# Antibody designs against a cation transport ATPase from Spirochaetaceae

An arginine on a helix near the end of the target chain is the most distinctive residue of this site: it carries a positive charge, yet greasy side chains surround it. The target is a cation transport ATPase from Spirochaetaceae, possibly only one domain of it. The binder is an antibody Fv with a heavy-chain and a light-chain variable domain. Every structure and binding outcome here is computed; none was measured.

Target sequence: MNNERTTAILDVDGATCTSCVYTIEHVGKRIKGVNDVYVDRASHQIQLDYDGNPDTVEKLITVVQRIGYNARLQQ

Starting binder: VH: QVQLQQSGAEVMKPGASVKISCKGTGYTFTYYITEWVKQRPGHGLERIGEIFPEFGFTNYNEKFRGKATFTADKSSKTAYMQLSSLTSEDSAVYYCARKIPPLSIIIYWGQGTSVTVSS VL: DVLMTQTPLSLPVSLGDQASISCRSSQSLLGSDGNSEFEWYLQKPGQSPKLLIYKASNRASGVPDRFSGSGSGTDFTLKISRVEAEDLGVYYCFQTYELPATFGGGTKLEIK

Predicted complex (target, then binder):
Amino acid sequence: MNNERTTAILDVDGATCTSCVYTIEHVGKRIKGVNDVYVDRASHQIQLDYDGNPDTVEKLITVVQRIGYNARLQQ
Amino acid sequence: QVQLQQSGAEVMKPGASVKISCKGTGYTFTYYITEWVKQRPGHGLERIGEIFPEFGFTNYNEKFRGKATFTADKSSKTAYMQLSSLTSEDSAVYYCARKIPPLSIIIYWGQGTSVTVSS
Amino acid sequence: DVLMTQTPLSLPVSLGDQASISCRSSQSLLGSDGNSEFEWYLQKPGQSPKLLIYKASNRASGVPDRFSGSGSGTDFTLKISRVEAEDLGVYYCFQTYELPATFGGGTKLEIK
Repeated sequence: MNNERTTAILDVDGATCTSCVYTIEHVGKRIKGVNDVYVDRASHQIQLDYDGNPDTVEKLITVVQRIGYNARLQQ
Repeated sequence: QVQLQQSGAEVMKPGASVKISCKGTGYTFTYYITEWVKQRPGHGLERIGEIFPEFGFTNYNEKFRGKATFTADKSSKTAYMQLSSLTSEDSAVYYCARKIPPLSIIIYWGQGTSVTVSS
Repeated sequence: DVLMTQTPLSLPVSLGDQASISCRSSQSLLGSDGNSEFEWYLQKPGQSPKLLIYKASNRASGVPDRFSGSGSGTDFTLKISRVEAEDLGVYYCFQTYELPATFGGGTKLEIK
């Protein structure tokens, strides 16, 4: 339906382990409306390529919270 | 008190399948990743993979792809591992364990389930 | 896969001795936060494994002060200052830096 692609940056509180990165990226990619998720451990940020729906962002934040980190939308 | 209670020992024939259960109590089962670990005598510990029930996520060590299959039943708070096409190399003690955030470390272990494959 | 090599395979001791167990990884486990993604586990006879040390040097809750972890990157050491009977069993190192997460082969701490 909507083919728009939007990029968002989320800031993550704290360091992430390699298995945490893997889980965030792979679980995140399965969220409806997500095209890609990339976790940059060095900058403590998540790049989200998605459909622009705020609910999609909130679902990703929930995944991050379940793993034990806090994330919030930059901007 | 967090507890992981595994199903009992299994004696199986080659070629069969077995399903091991791991019931988690004392915590919100779906919020936590369950790990599966194999221990053969003389081979130490091997991580098989994990399941994240809330999101239906599974991740397998490539060595066990096609051998192990993870599922979970949210209502019964139980994780399952099925082992298919059993051989003598599958004879081992299998553990489930729960990761905890934020360190993604493993604190809580089940008591282990012995699987013996013999003809 | 990251290979974790433990030495020695067996460590016979008398009660009250100091003990030292080494683990070497085939690649650096040092994360961007300056911590190594490295753990020590103890499996006592007939029991499930239990976490002793995480991030190379942090004792898990309830682990006695006689256990200490050190090292960074590729070389890690677990020391026990005064071995007690409850310390006997097999010690495993474990890395979570790269998937698949892998254990070392184990070091059996046993009485002479």

Numbering runs sequentially along each chain. The arginine is target R66. In the starting model, heavy-chain E54 forms a salt bridge with it, and heavy-chain Y31 and F52 pack against it. Heavy-chain F55 and F57 cover the neighboring helix faces around target V27, V63 and Y22. Light-chain L99 rests on target S19 and Y22. Each step below is compared with the baseline, the best design so far.

## Heavy-chain P to K at position 102 and L to G at position 103

Both swaps sit in CDR-H3. P102 only grazes target G68, and L103 has no steady contact. As a variant of the baseline, the double swap is predicted to be a much stronger binder of the target. K102 now pairs backbone to backbone with target I67 and packs against G68 and Y69, while G103 merely approaches C17 and Y69. Replacing a rigid proline and a bulky leucine may let the loop settle closer, but the two effects cannot be separated. Both swaps enter the baseline.

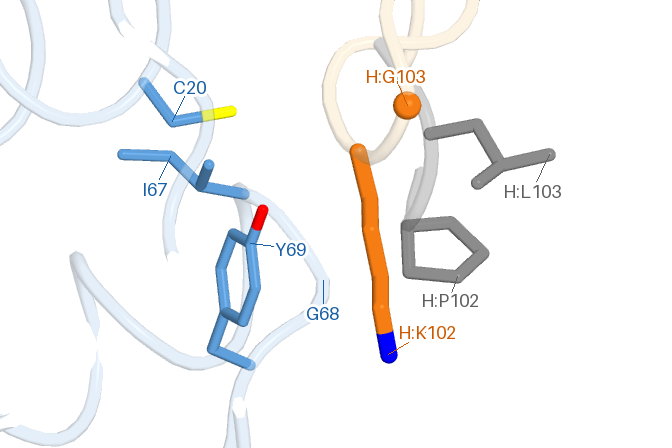
Heavy-chain P102K and L103G near target C20, I67, G68 and Y69, with the old side chains in gray, the new ones in orange and the target's residues in blue. Each close-up shows one of several predicted models, with close polar atoms joined by dashes; the text goes by what most predictions agree on, which may be fewer bonds.

## Heavy-chain G to D at position 56

G56, in CDR-H2, lies at the edge of target R30 without a firm contact. G to D at position 56, when placed in the baseline, is predicted to shift binding to the target favorably. D56 still only skirts R30, so the contacts do not explain the gain. Attraction between the new negative charge and the positive arginine is a plausible reason. D56 joins the baseline.

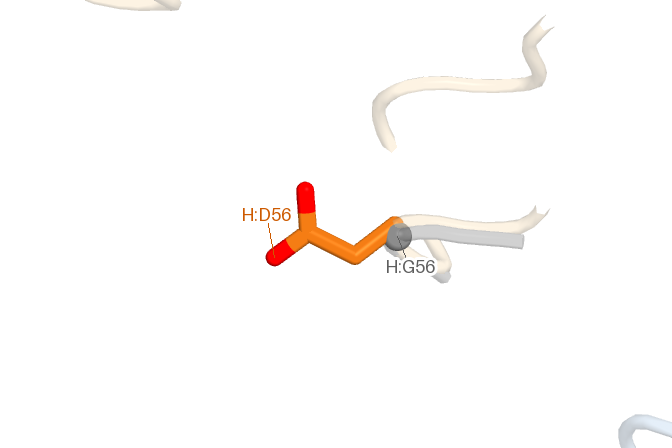
Heavy-chain G56D, with no target residue close enough to be drawn.

## Heavy-chain K to G at position 102 and light-chain L to A at position 99

Heavy-chain K102 pairs with the backbone of target I67 and packs on G68 and Y69. Light-chain L99, in CDR-L3, packs on T18, S19 and Y22. The predicted binding call for this pair is greatly weakened relative to the baseline. G102 keeps the backbone pairing but loses the packing, and A99 reaches only T18. Heavy-chain K99 also loses its hydrogen bond to S19. Both swaps remove side-chain bulk, which probably costs contact surface, though the share of each is unknown. The baseline stands.

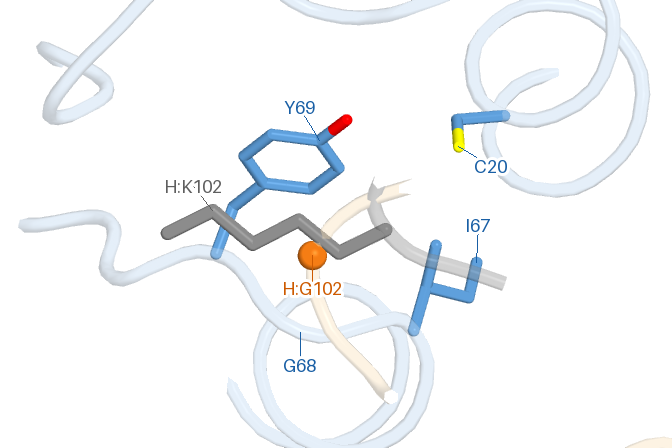
Heavy-chain K102G near target C20, I67, G68 and Y69.

## Heavy-chain K to Y at position 102

This swap tests the same lysine alone, with its backbone pairing to target I67 and its packing on G68 and Y69. The interaction between the target and the Y102 variant is predicted to suffer badly. Yet Y102 keeps all of those contacts. Nearby, heavy-chain E50 gains a hydrogen bond to S19 while S104 loses one. The contacts do not account for so large a drop; loss of the lysine's positive charge is one possibility. K102 stays.

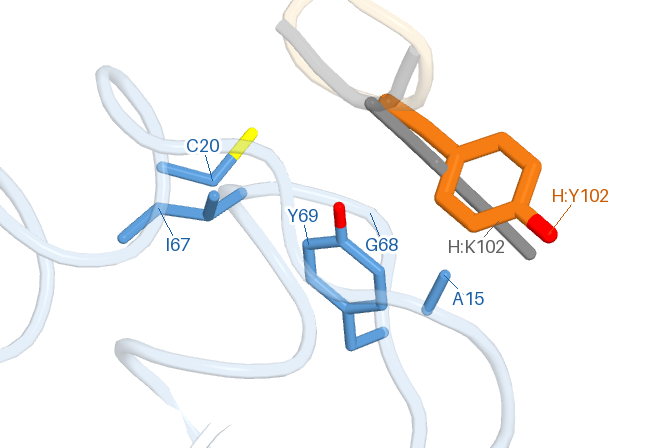
Heavy-chain K102Y near target A15, C20, I67, G68 and Y69.

## Light-chain Y to F at position 97

Y97, in CDR-L3, makes backbone hydrogen bonds to target T18 and R41, and its side chain packs on R41. On this prediction, Y to F at position 97 would make binding about the same. F97 keeps the backbone bond to R41 but loses the one to T18 and the packing. The hydroxyl removed here made no contact of its own, which may be why its absence costs little. The baseline keeps Y97.

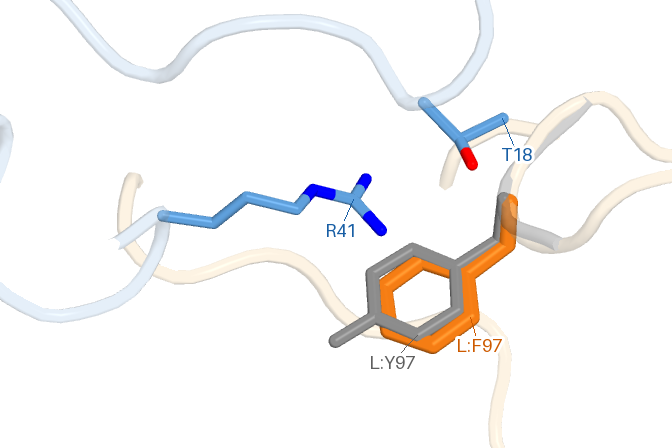
Light-chain Y97F near target T18 and R41.

## Heavy-chain S to H at position 104 and light-chain L to F at position 99

Heavy-chain S104, in CDR-H3, hydrogen-bonds to target S19, and light-chain L99 packs on T18, S19 and Y22. With both swaps in place, the target is predicted to be engaged far worse than by the baseline. H104 packs on C17 and S19, but F99 is left only near T18. Heavy-chain K99 loses its bond to S19, and light-chain S32 and Y97 lose theirs to R41. Two larger rings may crowd this part of the interface, although neither swap can be blamed alone. Neither is carried forward.

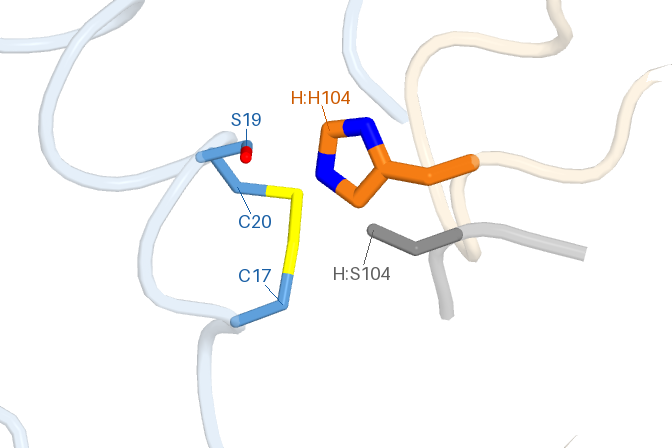
Heavy-chain S104H near target C17, S19 and C20.

## Heavy-chain F to K at position 52 and F to T at position 55

Both phenylalanines belong to CDR-H2. F52 sits loosely near target T23, R66 and I67, while F55 packs on V27, V63 and R66 and makes a backbone hydrogen bond to R30. As a variant of the baseline, this double swap is predicted to be a much weaker binder of the target. The model does not place the variant reliably, so its new contacts cannot be read. Losing two aromatic rings and bringing a positive lysine toward R66 would both be expected to hurt. The baseline is unchanged.

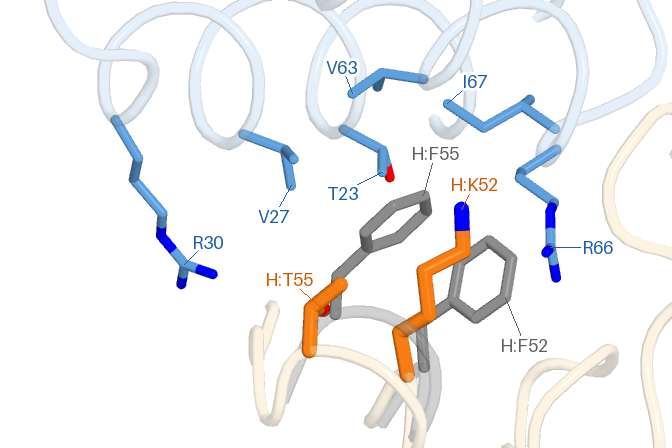
Heavy-chain F52K and F55T, laid onto the earlier design's pose, near target T23, V27, R30, V63, R66 and I67.

## Heavy-chain K to Q at position 99 and light-chain L to H at position 99

The two chains each have a residue 99: heavy-chain K99 hydrogen-bonds to target S19, and light-chain L99 packs on T18, S19 and Y22. The two swaps, when placed in the baseline, are predicted to shift binding strongly in the unfavorable direction. Q99 finds no steady contact, and H99 keeps only T18. Heavy-chain P101 also leaves I67. A shorter, uncharged side chain on one side and a more polar one on the other plausibly weaken the fit, in unknown proportion. Both are dropped.

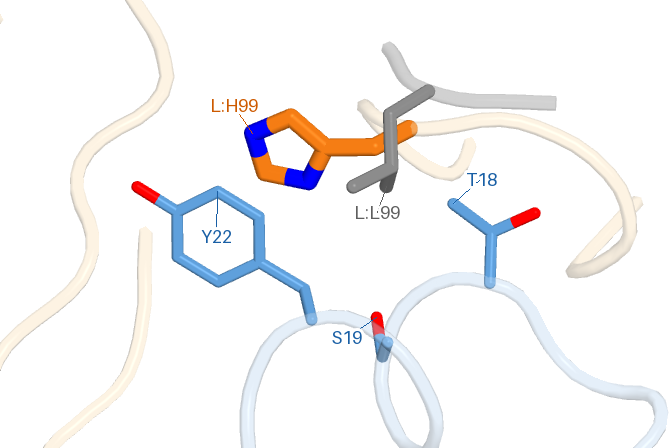
Light-chain L99H near target T18, S19 and Y22.

## Heavy-chain I to Y at position 33 and F to V at position 57

I33, in CDR-H1, has no steady contact. F57, in CDR-H2, packs on target Y22, T23, H26 and V27. The predicted binding call for this pair is improved relative to the baseline. The Y33 side chain hydrogen-bonds to the backbone of S19 and to T23, and also packs on S19. V57 keeps its neighbors except H26. Heavy-chain K102, however, gives up its pairing with I67 and its packing on G68. Tyrosine likely helps by offering both a ring and a polar group, but the swaps arrive together. Both enter the baseline.

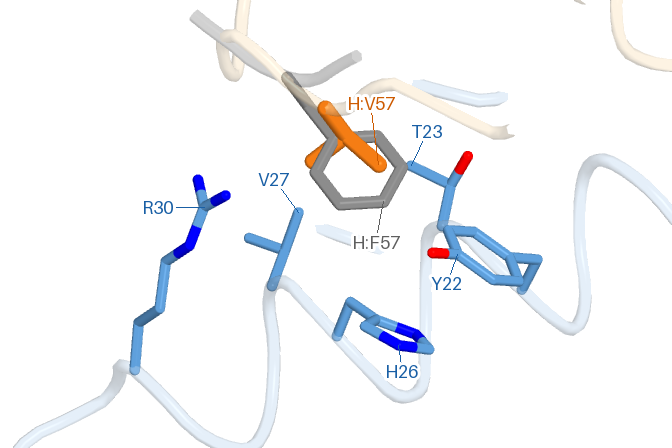
Heavy-chain F57V near target Y22, T23, H26, V27 and R30.

## Heavy-chain Y to R at position 33

Y33 now holds target S19 and T23 through hydrogen bonds and packing. The interaction between the target and the R33 variant is predicted to suffer badly. R33 hovers near C17, S19 and C20 without a firm contact, and heavy-chain P101 leaves I67. The long, charged arginine probably cannot replace what the aromatic, polar tyrosine provides. Y33 stays.

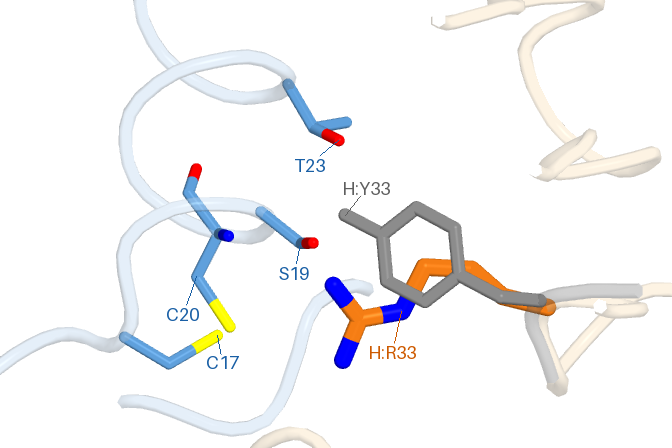
Heavy-chain Y33R near target C17, S19, C20 and T23.

## Heavy-chain Y to L at position 31 and light-chain Y to N at position 97

Heavy-chain Y31, in CDR-H1, packs on target R66. Light-chain Y97 packs on R41 and bonds to it through its backbone. On this prediction, the two swaps would make binding about the same. L31 only skims R66, while N97 keeps the backbone bond. Light-chain T96 adds a backbone bond to T18, which may offset some lost packing. The baseline retains both tyrosines.

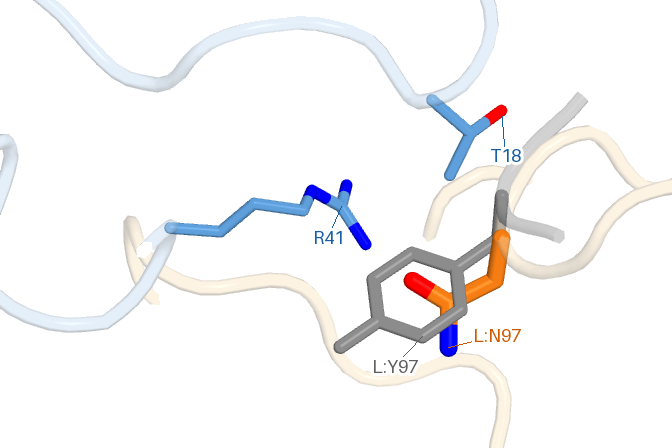
Light-chain Y97N near target T18 and R41.

## Heavy-chain Y to S at position 31 and light-chain E to K at position 98

Heavy-chain Y31 packs on target R66, and light-chain E98, in CDR-L3, forms a salt bridge with R41. With both swaps in place, the target is predicted to be engaged about as well as by the baseline. S31 touches nothing steadily, and K98 comes only near T18. The contacts do not explain why losing a salt bridge goes unpunished; perhaps it contributes little overall. The baseline is kept.

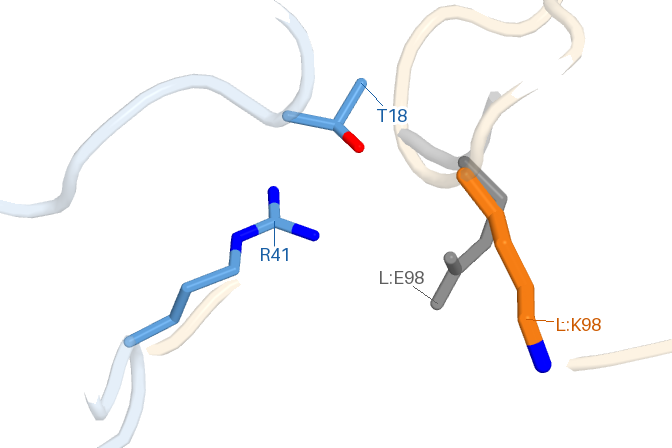
Light-chain E98K near target T18 and R41.

## Heavy-chain Y to S at position 31 and V to A at position 57

Y31 again starts packed on target R66, and V57 packs on Y22, T23 and V27. As a variant of the baseline, the double swap is predicted to be a roughly equal binder of the target. S31 has no steady contact, A57 stays only loosely near T23, V27 and R30, and heavy-chain T58 loses its backbone bond to Y22. Heavy-chain F55 gains packing on I67, which may compensate. Neither swap is adopted.

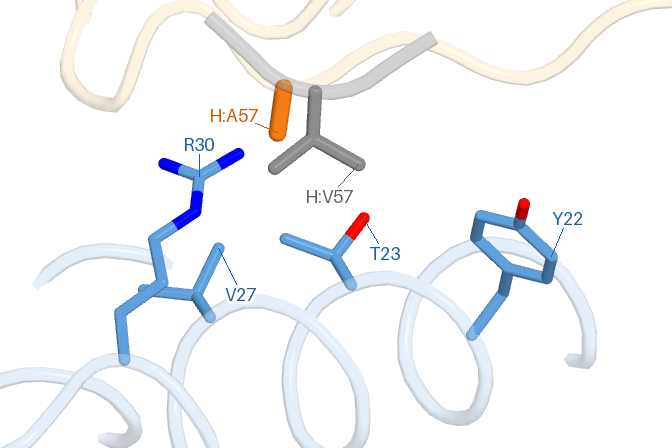
Heavy-chain V57A near target Y22, T23, V27 and R30.

## Light-chain A to F at position 101

A101, at the end of CDR-L3, has no steady contact. A to F at position 101, when placed in the baseline, is predicted to leave binding to the target about where it was. F101 packs on target S19, and heavy-chain F55 gains I67. A greasy ring against a small polar serine may simply earn little. A101 remains.

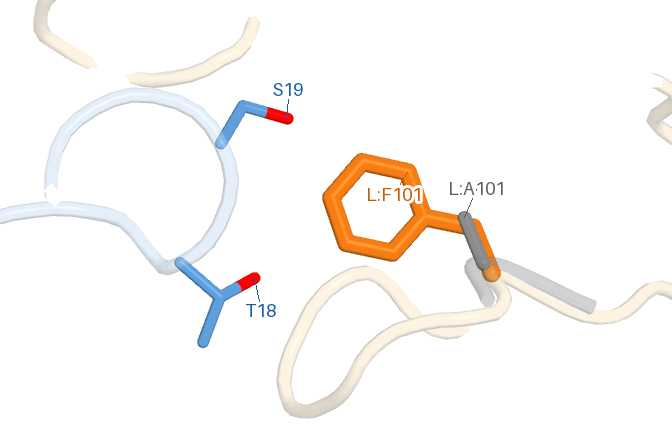
Light-chain A101F near target T18 and S19.

## Heavy-chain Y to H at position 33

Y33 hydrogen-bonds to the backbone of target S19 and to T23, and packs on S19. The predicted binding call for H33 is weakened relative to the baseline. H33 keeps the packing and the bond to T23 but loses the one to the S19 backbone. Histidine is a smaller polar ring, so it probably fills the tyrosine's role only in part. Y33 stays.

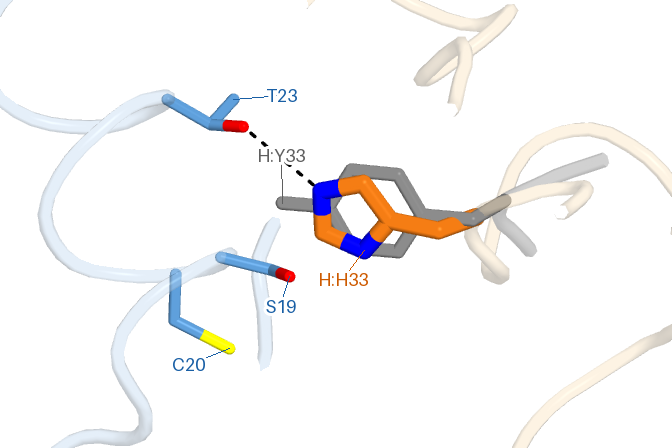
Heavy-chain Y33H near target S19, C20 and T23.

## Heavy-chain F to A at position 55 and S to G at position 104

F55 packs on target V27, V63 and R66 and makes a backbone bond to R30; S104 now only brushes C17. The interaction between the target and this double variant is predicted to suffer badly. A55 keeps the backbone bond but loses all the packing, and G104 touches nothing steadily. Alanine is probably too small to cover the greasy patch, though the pairing leaves some doubt. The baseline stands.

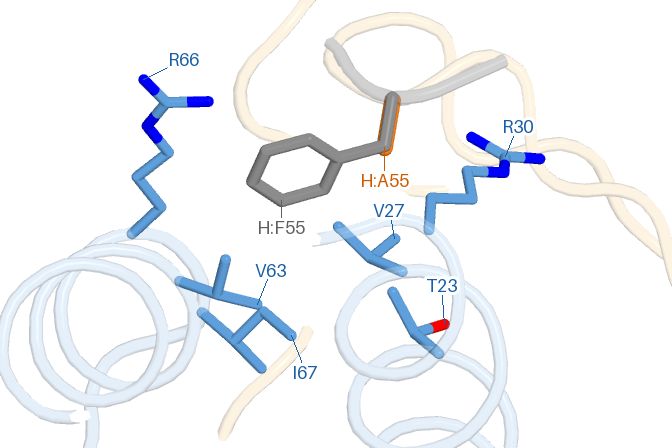
Heavy-chain F55A near target T23, V27, R30, V63, R66 and I67.

## The best design

The best design carries five heavy-chain swaps: I33Y, G56D, F57V, P102K and L103G. It is predicted to bind much more strongly than the starting design.

Final binder: VH: QVQLQQSGAEVMKPGASVKISCKGTGYTFTYYYTEWVKQRPGHGLERIGEIFPEFDVTNYNEKFRGKATFTADKSSKTAYMQLSSLTSEDSAVYYCARKIPKGSIIIYWGQGTSVTVSS VL: DVLMTQTPLSLPVSLGDQASISCRSSQSLLGSDGNSEFEWYLQKPGQSPKLLIYKASNRASGVPDRFSGSGSGTDFTLKISRVEAEDLGVYYCFQTYELPATFGGGTKLEIK

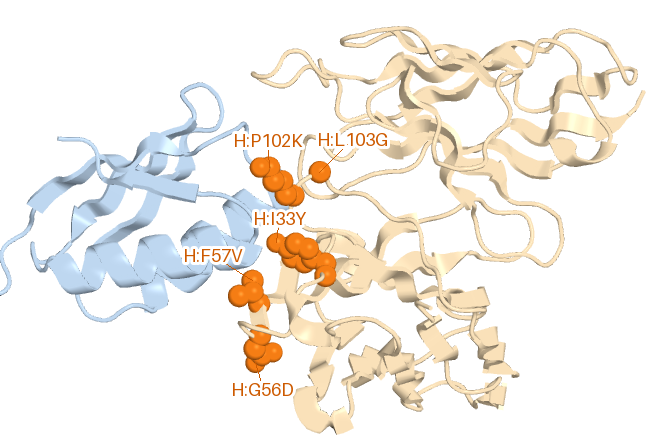
The whole final complex, with the target in pale blue, the binder in pale orange and the side chains that differ from the start as orange spheres.

## What this target wants from a binder

The predictions favor a large aromatic side chain at heavy-chain 55, over target V27, V63 and R66. Threonine and alanine there both came with large predicted losses, each alongside another swap. Heavy-chain 33 favors tyrosine, which reaches S19 and T23; histidine and arginine, each tried alone, are predicted to be worse, arginine by far.

At heavy-chain 102, lysine is favored beside I67, G68 and Y69. Tyrosine alone is predicted to be much worse, even with its contacts intact. Heavy-chain 56 favors aspartate near R30. Light-chain 99 appears to want leucine over T18 and Y22: alanine, phenylalanine and histidine all accompany large predicted losses, but never alone. Heavy-chain E54 suits the positive R66, though no swap tests it.

Other positions look tolerant. Heavy-chain 31 and 57 and light-chain 97, 98 and 101 accept changes with little predicted effect, some of them tested only in pairs. The predictions advise against shrinking the phenylalanine at 55, placing arginine at 33, or judging a swap by its contacts alone.